The target was a heavy-metal-associated domain-containing protein from Halobacteria.

Target sequence: MAEASAEFTVRGVESADEAARIEAELAEVDGVMGSTVDPDGGAAEVHFDVDLLAEERIRATVRELGYEVE

Starting minibinder sequence: SLEELRRAIIEEIVRKLEEARRVKERKEAAEAAGGPEGAAEAARLAEEIRELKKEIKELFKALNATEQEMGTGDYALKRSLLRQLQSN

All structures and outcomes were computed, not measured, with each effect judged by comparing the scores of predicted interfaces.

## Candidate 1: Arg50 and Tyr75

The binder's Arg50 was mutated to Trp and its Tyr75 to Phe. Arg50, in helix 2, had rested on target Met1, while Tyr75, in helix 3, had covered target Thr36, Val37, Asp38 and Ala43. The candidate ranked far lower than the starting design, which remained the parent, the best design so far. Both new side chains kept the same partners, leaving the drop largely unexplained. The missing tyrosine hydroxyl or the bulky, uncharged tryptophan could have been responsible.

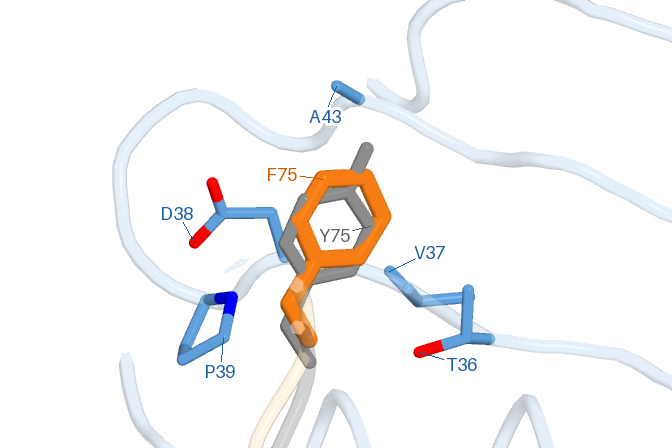
Tyr75 to Phe is shown with the old side chain gray, the new one orange, and target Thr36, Val37, Asp38, Pro39 and Ala43 blue. Each close-up shows one of several predicted models, with close polar atoms joined by dashes; a bond that most other predictions lack is treated as absent in the text.

## Candidate 2: Arg79 and Arg83

Arg79 to Gln and Arg83 to Leu replaced two helix 3 residues that each formed a salt bridge with target Glu45. The calculation strongly disfavored the pair. The binder could no longer be placed reliably, probably because neutral side chains left that acidic site without a positive partner.

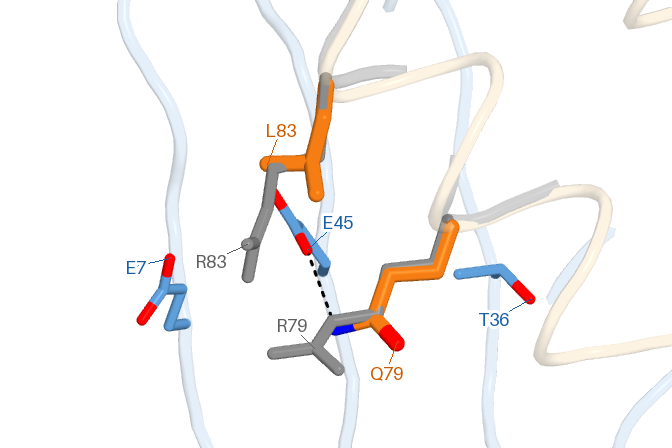
Arg79 to Gln and Arg83 to Leu appear beside target Glu7, Thr36 and Glu45.

## Candidate 3: Tyr75 and Lys78

This candidate combined Tyr75 to Asn with Lys78 to Leu in helix 3. Both old residues had touched the target strand at Thr36, and the lysine had also paired with target Glu23. Predicted binding was much weaker. No dependable binding arrangement emerged, which may have reflected the loss of the ring, the salt bridge or both.

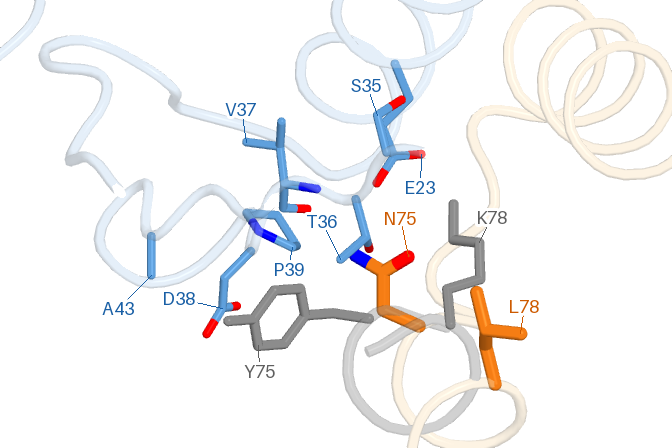
Tyr75 to Asn and Lys78 to Leu are overlaid on the parent's pose near target Glu23 and Ser35 through Pro39.

## Candidate 4: Leu82 and Leu85

Further along helix 3, Leu82 was changed to Gly and Leu85 to Val. The first had lain across target Gly34, Ser35 and Thr36, and the second against target His47. The result was far inferior by the score. Its position on the target was uncertain. Shorter side chains presumably gave up nonpolar packing, and both replacements generally suit a helix less well than leucine.

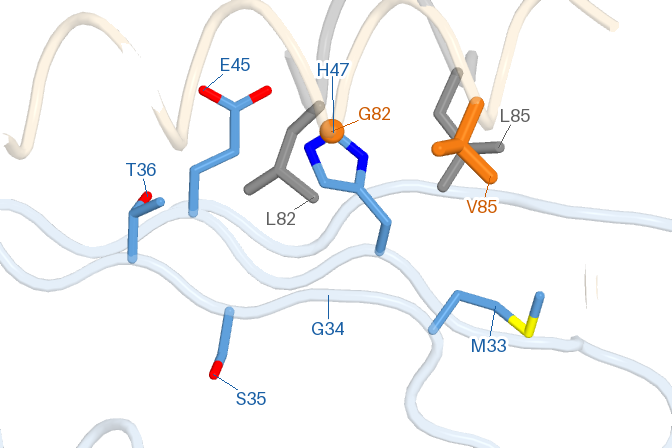
Leu82 to Gly and Leu85 to Val are drawn with target Met33 through Thr36, Glu45 and His47.

## Candidate 5: Lys57

Lys57 to Gly removed a helix 2 side chain that had leaned on target Met33. The candidate ranked higher and became the parent. Glycine only grazed that methionine, but binder Asn64 gained contact with target Ala27 and a hydrogen bond to the backbone of target Ser35, while binder Arg79 packed against target Glu45. Removing the long lysine may have let the helices settle more closely.

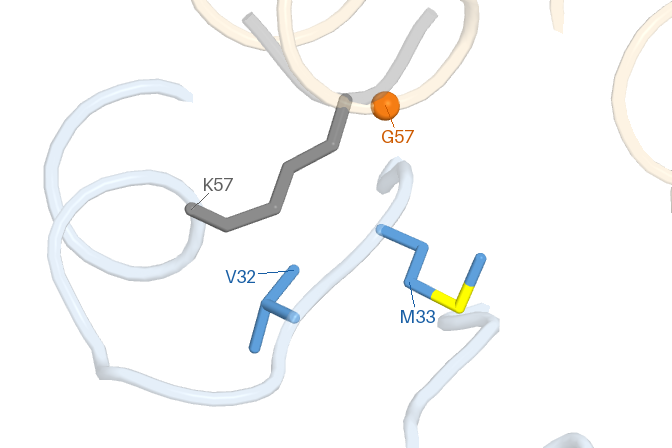
Lys57 to Gly is seen next to target Val32 and Met33.

## Candidate 6: Tyr75

Tyr75 to Lys exchanged the binder's ring over target Thr36, Val37 and Asp38 for a flexible, positive chain. It was heavily disfavored relative to the new parent. The complex was poorly defined, suggesting that a possible charge pair with the aspartate could not substitute for a broad ring.

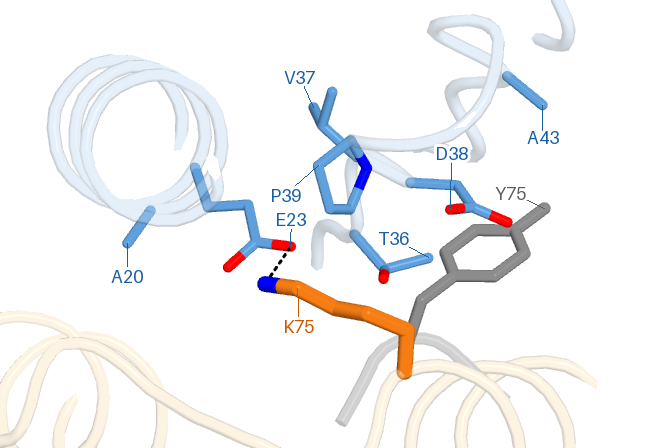
Tyr75 to Lys is shown among target residues including Glu23, Thr36, Val37 and Asp38.

## Candidate 7: Phe60

In helix 2, Phe60 had sat against target Gly34 and was mutated to Ile. Predicted binding was far weaker. No reliable placement was found. Glycine leaves a strand's backbone exposed to a flat ring, and isoleucine, which branches close to its own backbone, probably fitted that surface poorly.

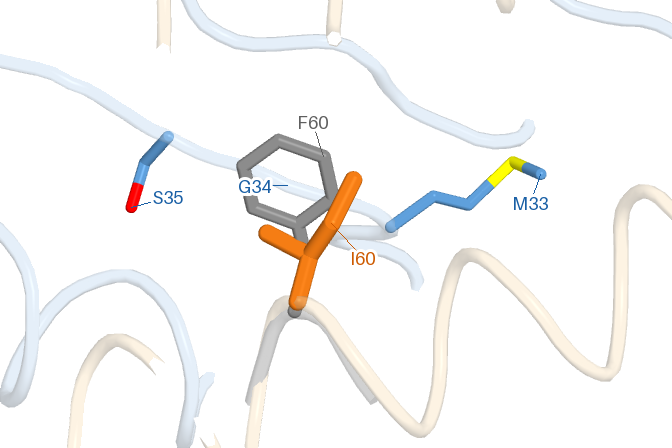
Phe60 to Ile appears opposite target Met33, Gly34 and Ser35.

## Candidate 8: Pro36 and Gln68

Two helix 2 mutations came together, Pro36 to Glu and Gln68 to Arg. The proline had made no consistent target contact, whereas the glutamine had touched Ala20, Arg21 and Ala24 on a target helix. The candidate was superior by the score, and both mutations were carried forward.

Arg68 formed a salt bridge with target Glu25 and still touched target Ala24 and the similarly charged Arg21. Binder Asn64 lost its hydrogen bonds to target Ser35. The new charge pair may have helped, but so might removing a proline from a helix, although binder Glu36 had no lasting contact either.

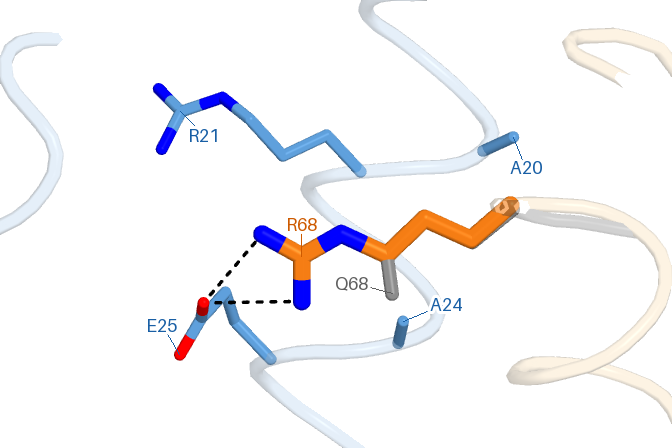
Gln68 to Arg is drawn with target Ala20, Arg21, Ala24 and Glu25.

## Candidate 9: Lys54 and Asn64

Lys54 to Met and Asn64 to Asp also lay in helix 2. The lysine had contacted target Met1, and the asparagine target Glu23, Ala24 and Ala27. The calculation favored this candidate, making it the next parent. Both residues kept their partners, and Asp64 put a negative charge near target Glu23, so the contacts gave no clear explanation. A more nonpolar neighbor for target Met1 possibly outweighed that repulsion, but neither mutation was tested alone.

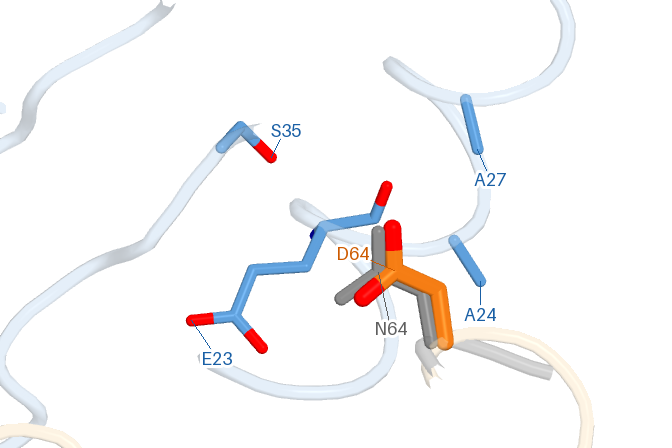
Asn64 to Asp is shown beside target Glu23, Ala24, Ala27 and Ser35.

## Candidate 10: Thr72

Thr72 to Lys altered a binder loop residue that only brushed target Ala16 and Ala20. The ranking was essentially unchanged, and the parent was retained. Lysine made the same faint contacts, and the alanines offered nothing for its charge to pair with.

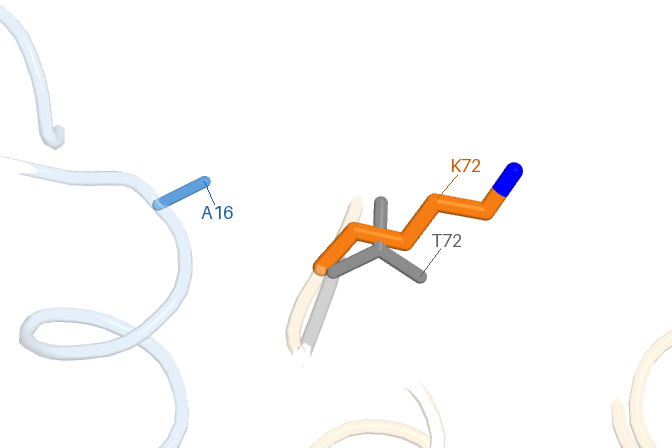
Thr72 to Lys appears near target Ala16.

## Candidate 11: Arg6

Arg6, a helix 1 residue without a regular target partner, was changed to Tyr. The candidate ranked far below the parent. Tyrosine found no steady partner either, yet binder Asp64 and Arg68 both lost contact with target Ala24, while helix 3 gained contacts at target Ser35, Asp38 and Pro39. An indirect shift in the binder's fold or seating was plausible, though the cause remained unclear.

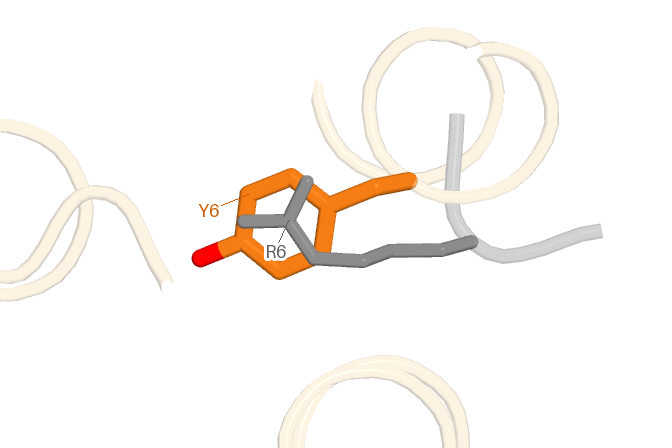
Arg6 to Tyr is shown with no target residue near enough to draw.

## Candidate 12: Arg68

Arg68 to Lys changed the binder residue that touched target Arg21 and Ala24 and paired with target Glu25. Predicted binding was about the same, and arginine stayed. Lysine kept only the alanine contact, suggesting that the salt bridge was dispensable, or that its loss was offset by less repulsion from target Arg21.

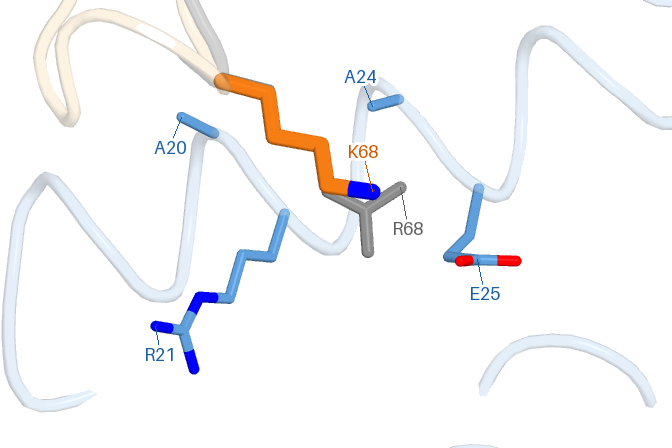
Arg68 to Lys is seen alongside target Ala20, Arg21, Ala24 and Glu25.

## Candidate 13: Phe60

Phe60 to Leu removed the binder's ring over target Gly34. The candidate scored about level with the parent and was not adopted. Leucine only skimmed target Met33 and Gly34, while binder Lys78 gained a hydrogen bond to the backbone of target Ser35. A ring was evidently not essential, and leucine's more distant branch point may have fitted more easily than isoleucine's.

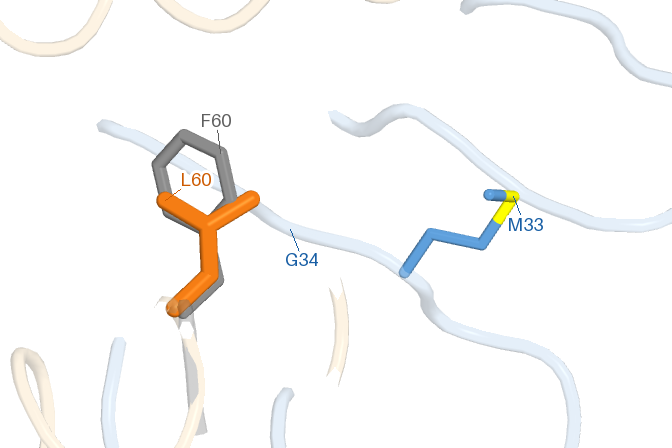
Phe60 to Leu is drawn with target Met33 and Gly34.

## Candidate 14: Phe60

Phe60 to His put a smaller, polar ring at the same binder position facing target Gly34. It was markedly inferior by the score. The binder had no well-defined placement. Taken with the leucine and isoleucine results, this suggested a need for both nonpolar character and a suitable shape.

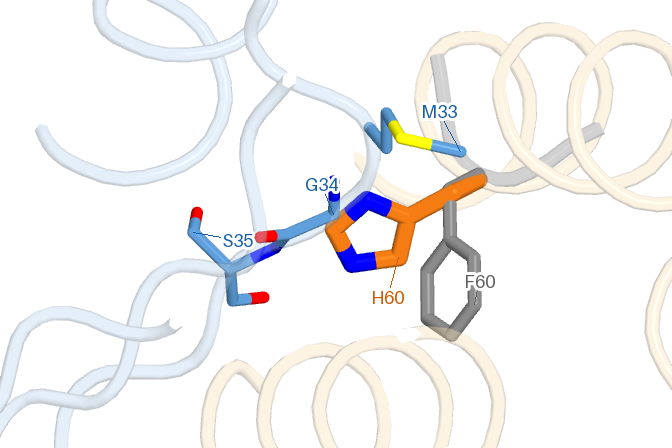
Phe60 to His is overlaid on the parent's pose beside target Met33, Gly34 and Ser35.

## Candidate 15: Glu67 and Gln86

Glu67 to Asp in helix 2 accompanied Gln86 to Asp in helix 3. The glutamate had sat near target Glu23, and the glutamine had hydrogen-bonded to target Ser5 and touched target His47. The calculation showed no real preference, so the parent stood. Asp67 remained near the same negative charge, while Asp86 hydrogen-bonded to target His47 but approached the acidic target Glu3. Contacts elsewhere were both gained and lost, and the effects may have cancelled.

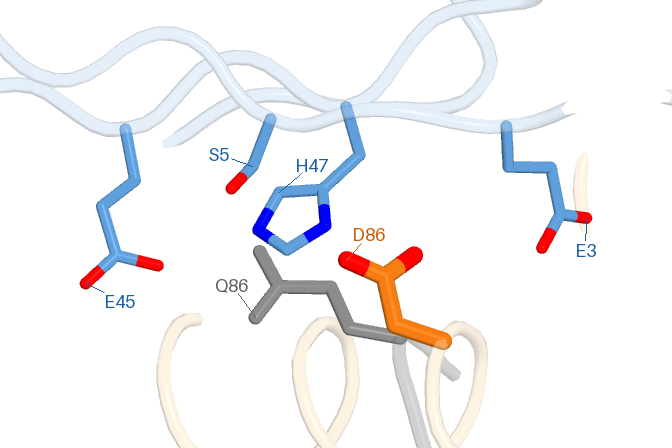
Gln86 to Asp appears with target Glu3, Ser5, Glu45 and His47.

## Candidate 16: Tyr75

Tyr75 to Asn, this time alone, replaced the binder's ring on target Thr36, Val37 and Asp38. The candidate ranked much lower. Its placement was unreliable even with binder Lys78 intact, probably because a small amide could not cover the strand as tyrosine had.

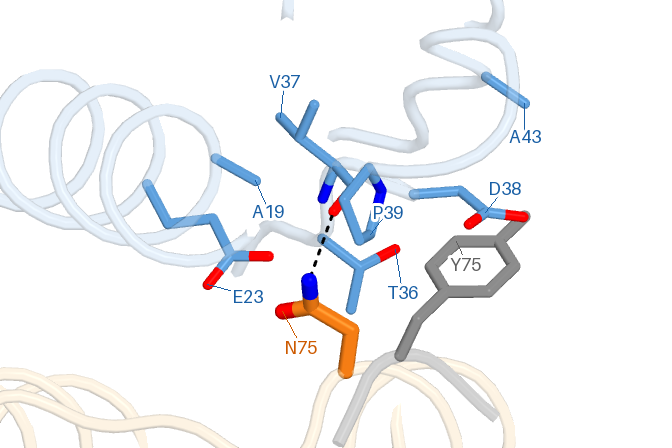
Tyr75 to Asn is shown near target residues including Thr36 through Pro39 and Ala43.

## Final design

Candidate 9 was the best overall and ranked far above the start. It carried Pro36 to Glu, Lys54 to Met, Lys57 to Gly, Asn64 to Asp and Gln68 to Arg.

Final sequence: SLEELRRAIIEEIVRKLEEARRVKERKEAAEAAGGEEGAAEAARLAEEIRELKMEIGELFKALDATEREMGTGDYALKRSLLRQLQSN

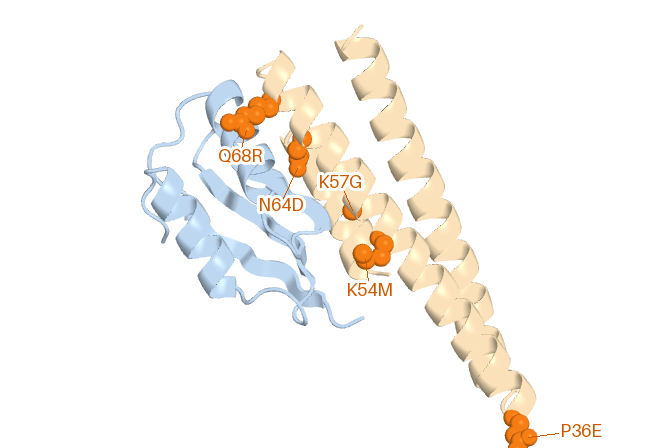
The final complex is shown with the target pale blue, the binder pale orange and the side chains that differ from the start as orange spheres.

The predictions favored a binder that covered the target strand from Gly34 to Asp38, using Tyr at binder position 75, Phe or Leu at 60, and Leu at 82, with Leu85 against target His47. They also favored positive side chains facing the target's acids: Lys78 at Glu23, and Arg79 and Arg83 at Glu45. The evidence for positions 78, 79, 82, 83 and 85 came only from paired mutations. Gly was preferred to Lys at binder position 57, while 68 accepted either Arg or Lys.

The calculation disfavored Asn or Lys at binder position 75, Ile or His at 60, neutralizing both arginines at 79 and 83, and shortening both leucines at 82 and 85. It also disfavored Tyr at position 6, so lying outside the interface did not make a residue safe to change.